# Nanobody variants against a DUF2513 domain-containing protein

The target was a DUF2513 domain-containing protein from Betaproteobacteria.

Target sequence: MKRDFDLIRIILLEFESRPPSNIPLKFQHDDYDPAIINAHMTLLIEAGLLDGSTHEQINGPKFAFPIGLTWEGHDFLDSIKDPTLWEKAKKNVITPAGGVAFSVLKDWAVSEAKRHLGLP

Starting nanobody, numbered sequentially: QVQLQESGGGLEQPGGSLRLSCATSGVSSGFKEMGWYRQAPGKQRELVATFSREGLLAYADFVEGRFTISRDNAKNTVYLQMNGLRPEDTAVYYCHALVYDRSTGENVNYWGQGTQVTVSS

Here is the predicted structure of the unmutated complex.
Amino acid sequence: MKRDFDLIRIILLEFESRPPSNIPLKFQHDDYDPAIINAHMTLLIEAGLLDGSTHEQINGPKFAFPIGLTWEGHDFLDSIKDPTLWEKAKKNVITPAGGVAFSVLKDWAVSEAKRHLGLP
Amino acid sequence: QVQLQESGGGLEQPGGSLRLSCATSGVSSGFKEMGWYRQAPGKQRELVATFSREGLLAYADFVEGRFTISRDNAKNTVYLQMNGLRPEDTAVYYCHALVYDRSTGENVNYWGQGTQVTVSS
Repeated sequence: MKRDFDLIRIILLEFESRPPSNIPLKFQHDDYDPAIINAHMTLLIEAGLLDGSTHEQINGPKFAFPIGLTWEGHDFLDSIKDPTLWEKAKKNVITPAGGVAFSVLKDWAVSEAKRHLGLP
Repeated sequence: QVQLQESGGGLEQPGGSLRLSCATSGVSSGFKEMGWYRQAPGKQRELVATFSREGLLAYADFVEGRFTISRDNAKNTVYLQMNGLRPEDTAVYYCHALVYDRSTGENVNYWGQGTQVTVSS
């Protein structure tokens, strides 16, 4: 499964918007299979961008139980939250490379924001 | 100014259905999230179903596929279709919107007055 950075941004925006909650949730999106959503939440927890737990299943993929954004999750989201910057990142970085590491995308977004503000 | 008004609550039997409606105004350009919460007597208000501006739907696990959130943009109305009602679904149901307020620069929570749903035991 290829990481979908649009879906990652959608998930991170959701957890930024929500009040903190311990209740289990089921997620749906017209453009994404629920299994793909769960797989991305699992990856985000394992990457330290979402807080939460994952649980092994005997005959299936891990289940993700995300709780909220970590500090690093907030930092990453802040670097891609602006829709204009996000479209630039997709067009100029993610699409040409066929995907990128989160750290590379964040460094690019920080550099782009500095250049826009006239900072070194 | 944001206003939310719920309707469609009432008394139902177990296994029955209700459709809740939330008429919205002042929301369309700035919302981040909208949806339904509920509060039973002696309990805290809890999420039932929400959708984000980005199209991500979230349902509380206790919904178990029985409820469906939807929106009619032409009518500025958010719906909660409730099927397979159970006595534990008895609560006041609140429409909710999280909206960015440009005048304050802050995200603001808005709540409706609530509509009572009662499912007989």

None of these binders was made or assayed; all structures and binding effects are predictions.

## Y59V

In the binder's CDR2, Y59 lay against target Q28 and shared a backbone hydrogen bond with K26. Predicted binding held about level with valine, and the working design kept tyrosine. V59 preserved the backbone bond without touching Q28, suggesting that the ring was dispensable.

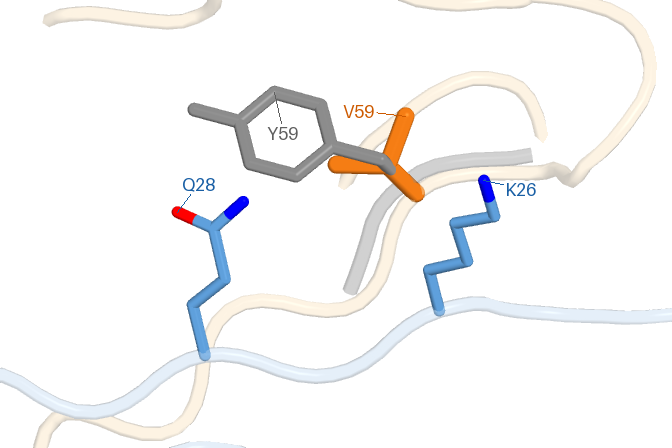
Y59V near target K26 and Q28, with the old side chain gray, the new one orange and target residues blue. Dashes in these pictures mark polar contacts in a single prediction; the text goes by what most predictions agree on, which may be fewer bonds.

## S52N

Binder S52, in CDR2, only grazed target E14. The S52N variant showed improved predicted binding and became the working design. N52 lightly contacted I10 and E14, while binder K32 gained a salt bridge to target E16. The amide may have suited the acidic E14, but such faint contacts left the cause uncertain.

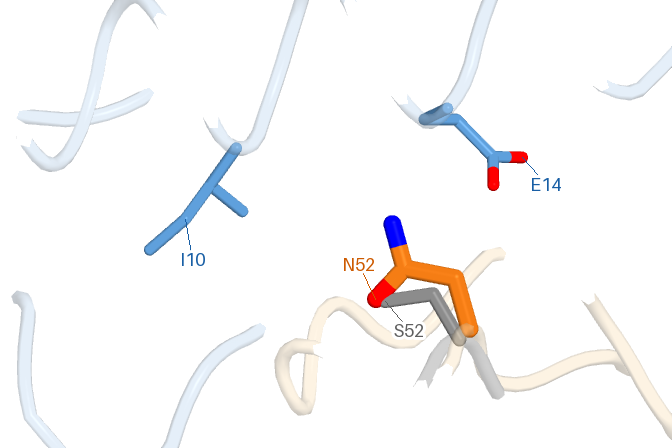
S52N beside target I10 and E14.

## Y59K

Binder Y59, still bonded to target K26 and resting on Q28, was replaced with lysine. The predicted verdict was strongly unfavorable, and tyrosine stayed. The complex could not be modelled reliably; a positive charge beside K26 may have been repelled.

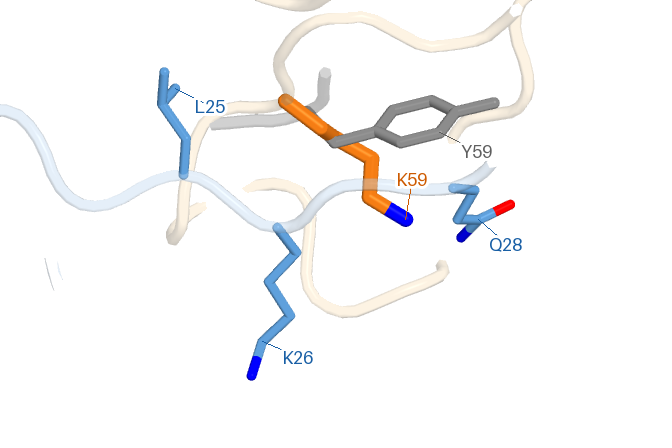
Y59K overlaid on the earlier pose, with target L25, K26 and Q28.

## N52Y

Binder N52 sat at the fringe of target I10 and E14. Upon N52Y, the complex was predicted to form far less readily, so asparagine remained. No dependable binding arrangement emerged, perhaps because the ring needed more room than this position offered.

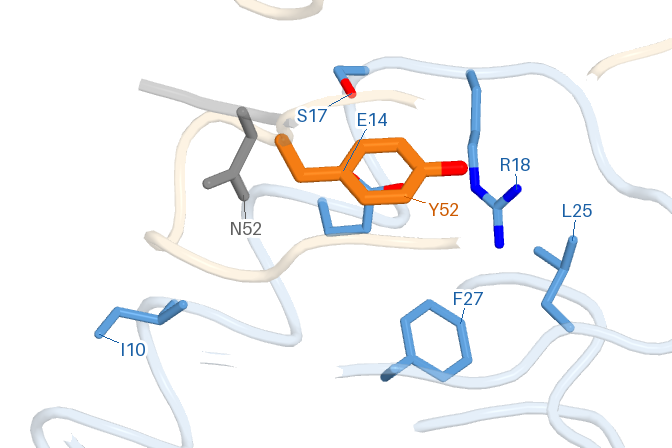
N52Y overlaid on the earlier pose, with target I10, E14, S17, R18, L25 and F27.

## L57K

In CDR2, binder L57 leaned on target Q28 and paired with its backbone. L57K was flagged for a predicted affinity gain and joined the working design. K57 kept both interactions and added a salt bridge to target D30. Lysine's long stem can cover a neighbor while its tip reaches an acid, which may have helped here.

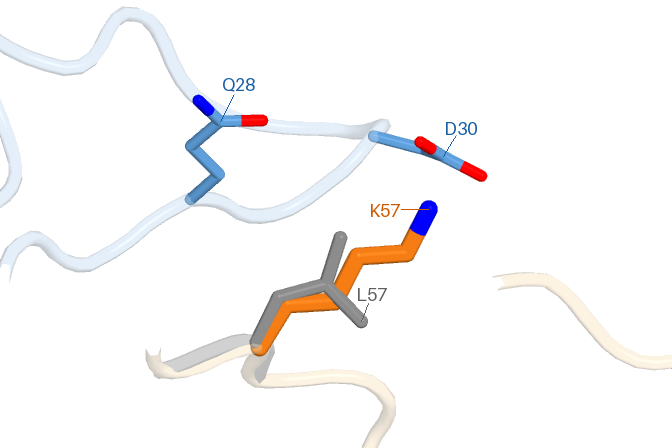
L57K with target Q28 and D30.

## L56E

Binder L56, in CDR2, nestled among target I10, I11, E14, F27 and H29. With glutamate there, binding was expected to fall far below that of the working design, which retained leucine. The variant's placement was uncertain. Burying a carboxylate among greasy side chains, next to the acidic E14, was probably costly.

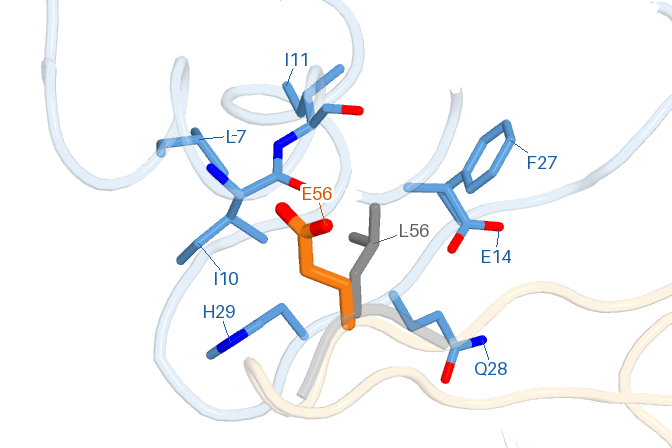
L56E overlaid on the earlier pose, with target L7, I10, I11, E14, F27, Q28 and H29.

## A58K

The methyl of binder A58, in CDR2, met target F27. Predicted binding worsened with lysine, and the replacement was dropped. K58 contacted L25 and F27 and formed a salt bridge with E14, but also approached the positive R18. Binder E33 and T50 lost their links to R18, and L56 lost I11. The new charge pair apparently could not repay that disruption.

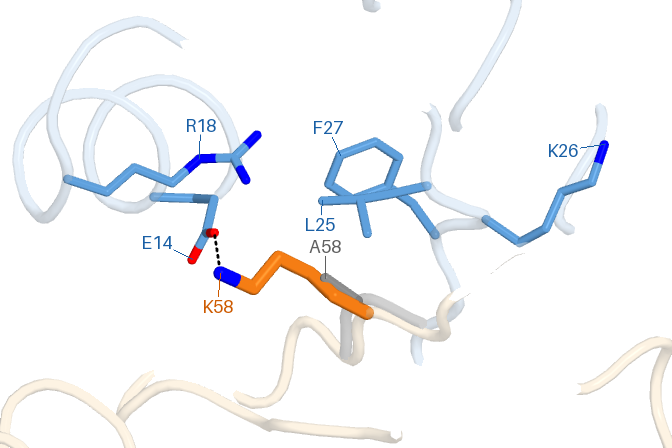
A58K among target E14, R18, L25, K26 and F27.

## Y59R

Arginine replaced binder Y59 alongside target K26 and Q28. The Y59R variant showed reduced predicted binding and was set aside. R59 kept the backbone bond, lay along K26 and hydrogen-bonded to Q28, but binder K57 lost its bridge to D30. As with lysine, positive charge near K26 seemed unwelcome.

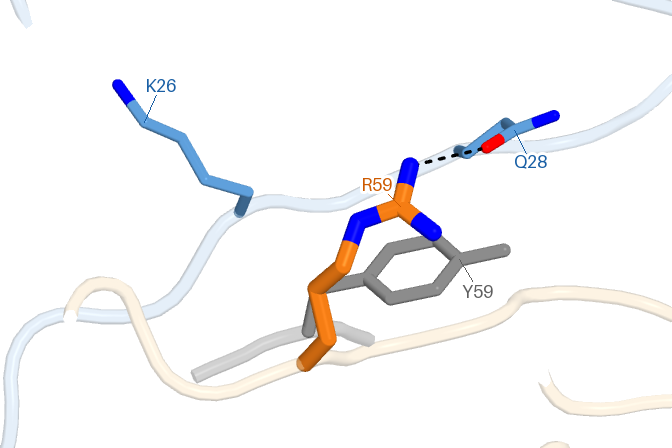
Y59R with target K26 and Q28.

## E33L

In CDR1, binder E33 formed a salt bridge with target R18 but sat near the like-charged E14. For E33L, the predicted verdict was favorable, and leucine entered the working design. L33 settled against S17 and R18. Relief of repulsion and new nonpolar contact probably outweighed the losses, which included the R18 bridge, binder L56's contact with I11, and the bridges from binder K57 to D30 and D61 to K26.

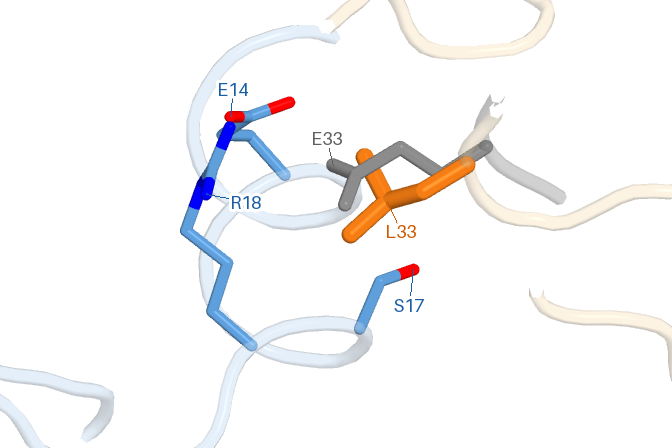
E33L beside target E14, S17 and R18.

## K57L

Binder K57, now touching target Q28 through backbone and side chain without bridging to D30, was returned to leucine. The complex was predicted to form far less readily, and lysine stayed. No trustworthy model resulted. The contacts did not explain this, since earlier designs had accommodated leucine; its effect may have depended on the other replacements.

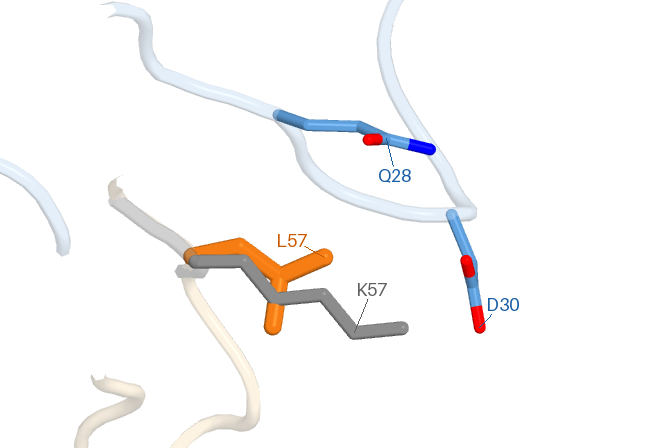
K57L overlaid on the earlier pose, with target Q28 and D30.

## N52R

By this stage, binder N52 hydrogen-bonded to target E14. N52R was flagged for a predicted affinity loss and was not kept. R52 bridged to E14, touched L13 and hydrogen-bonded to S17. However, binder L33 lost S17 and R18, and binder E54 lost its salt bridge to R9. The larger side chain probably displaced useful neighbors.

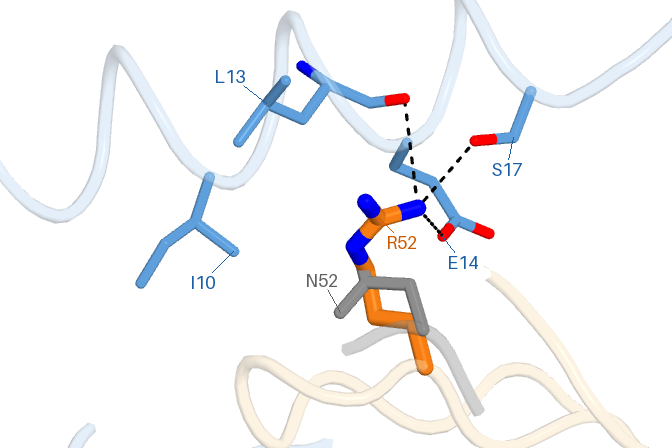
N52R with target I10, L13, E14 and S17.

## L98I

Binder L98, in CDR3, rested against target S17. With isoleucine, binding was expected to stay about level, so the working design was unchanged. I98 merely brushed S17 and P19, and binder E54's bridge to R9 disappeared. Close contact here, and that bridge alone, seemed inessential.

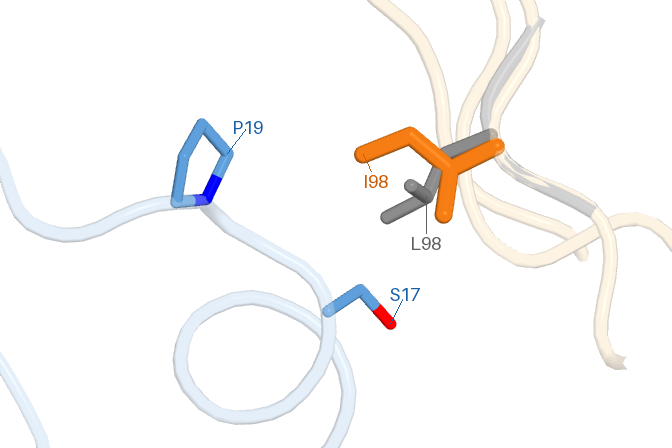
L98I near target S17 and P19.

## E54R

In CDR2, binder E54 paired with target R9, lay against I10 and L13, and made a backbone-mediated hydrogen bond to H29. Predicted binding worsened sharply with arginine, and glutamate was retained. R54 kept I10 and H29 but lost L13 and placed its positive charge near R9. That repulsion probably contributed, outweighing the restored contacts of binder L56 with I11 and D61 with K26.

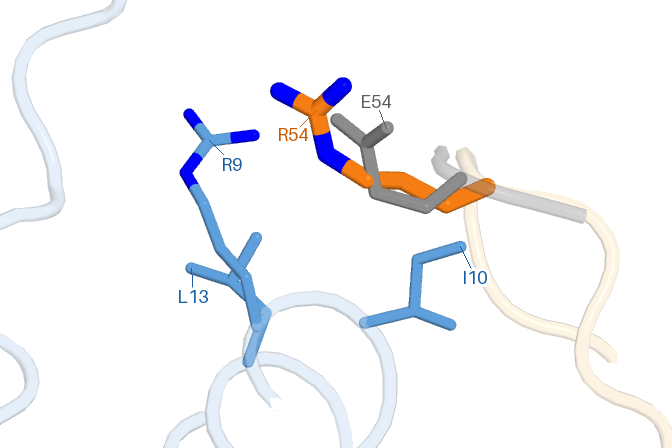
E54R with target R9, I10 and L13.

## L56F

Binder L56 occupied the patch formed by target I10, E14, F27 and H29. The L56F variant showed greatly reduced predicted binding and was discarded. F56 additionally reached I11, I37 and M41, and binder K57 regained D30, but binder L98 left S17. Despite its wider reach, the rigid ring may have wedged the binder out of position.

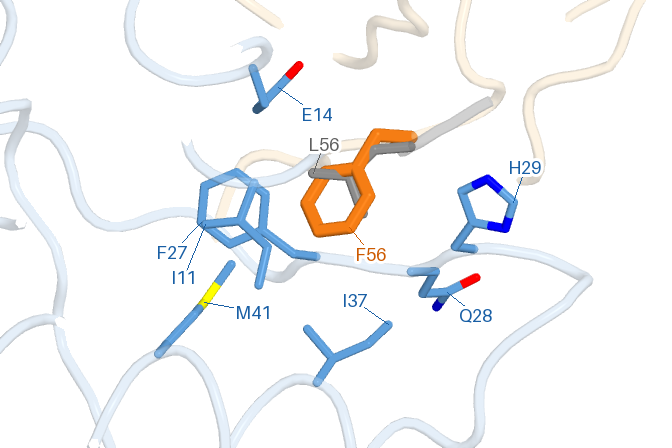
L56F among target I11, E14, F27, Q28, H29, I37 and M41.

## K32S

Binder K32, in CDR1, now only skimmed target E16 and S17. For K32S, the predicted verdict was neutral, and lysine remained. S32 kept just a faint contact with S17, suggesting that the charge contributed little in this design.

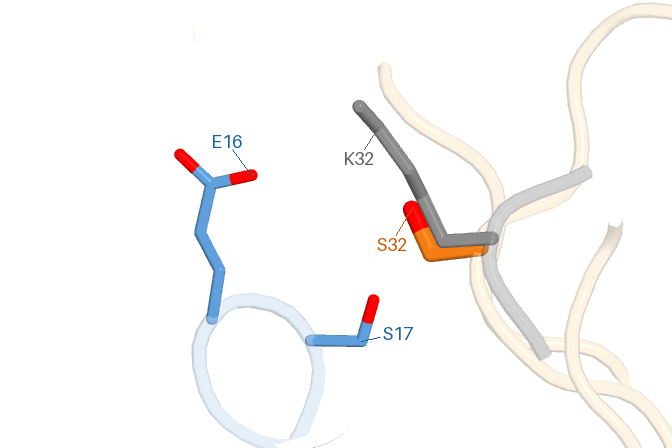
K32S near target E16 and S17.

## Y59F

Phenylalanine replaced binder Y59, whose partners were still target K26 and Q28. The complex was predicted to form about as readily, and tyrosine stayed. F59 preserved both interactions, while binder L56 regained I11 and K57 regained D30. The hydroxyl appeared unnecessary.

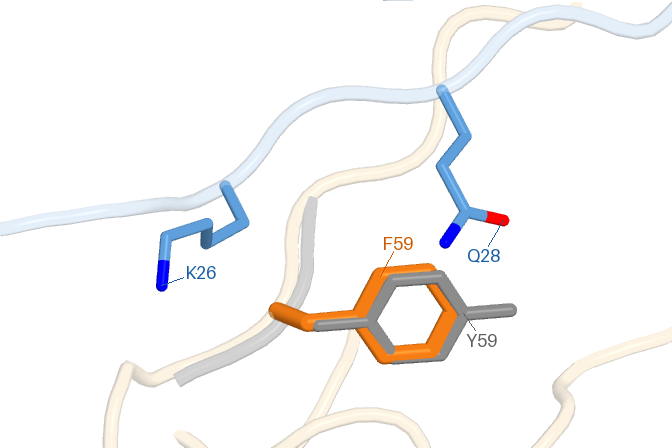
Y59F with target K26 and Q28.

## The final design

The best design carried S52N, L57K and E33L. Its interface was modelled confidently, and its predicted binding was far better than that of the starting nanobody.

Final sequence: QVQLQESGGGLEQPGGSLRLSCATSGVSSGFKLMGWYRQAPGKQRELVATFNREGLKAYADFVEGRFTISRDNAKNTVYLQMNGLRPEDTAVYYCHALVYDRSTGENVNYWGQGTQVTVSS

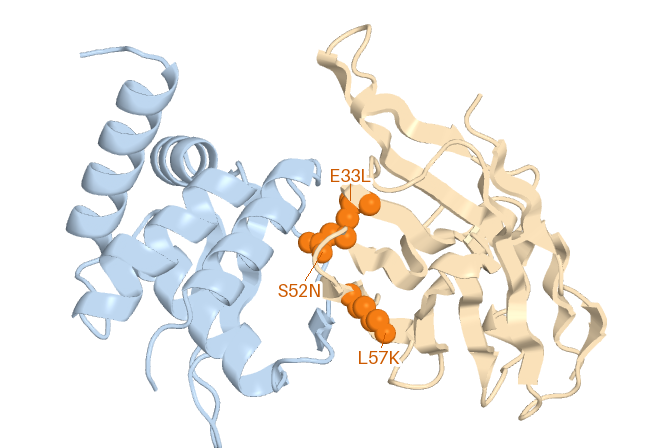
The final complex, with the target pale blue, the binder pale orange and side chains differing from the start as orange spheres.

## What this target wants from a binder

The predictions favored an interface carried by CDR2, with the backbones of binder positions 57 and 59 paired to target Q28 and K26. They preferred leucine at 56, against target I10 and F27, over either an acid or an aromatic ring. They also favored glutamate at 54 facing R9, compact asparagine at 52 beside E14, and small alanine at 58 against F27. Lysine beat leucine at 57, although its bridge to D30 came and went. In CDR1, leucine at 33 suited S17 and R18 better than an acid near E14.

Binder position 59 tolerated tyrosine, phenylalanine or valine, and positions 32 and 98 accepted the alternatives tried. The predictions disfavored bulk at 52 and 56, and positive charge at 54, 58 and 59, near target R9, R18 and K26 respectively. Extra contacts tended not to help when they came at the expense of neighboring ones.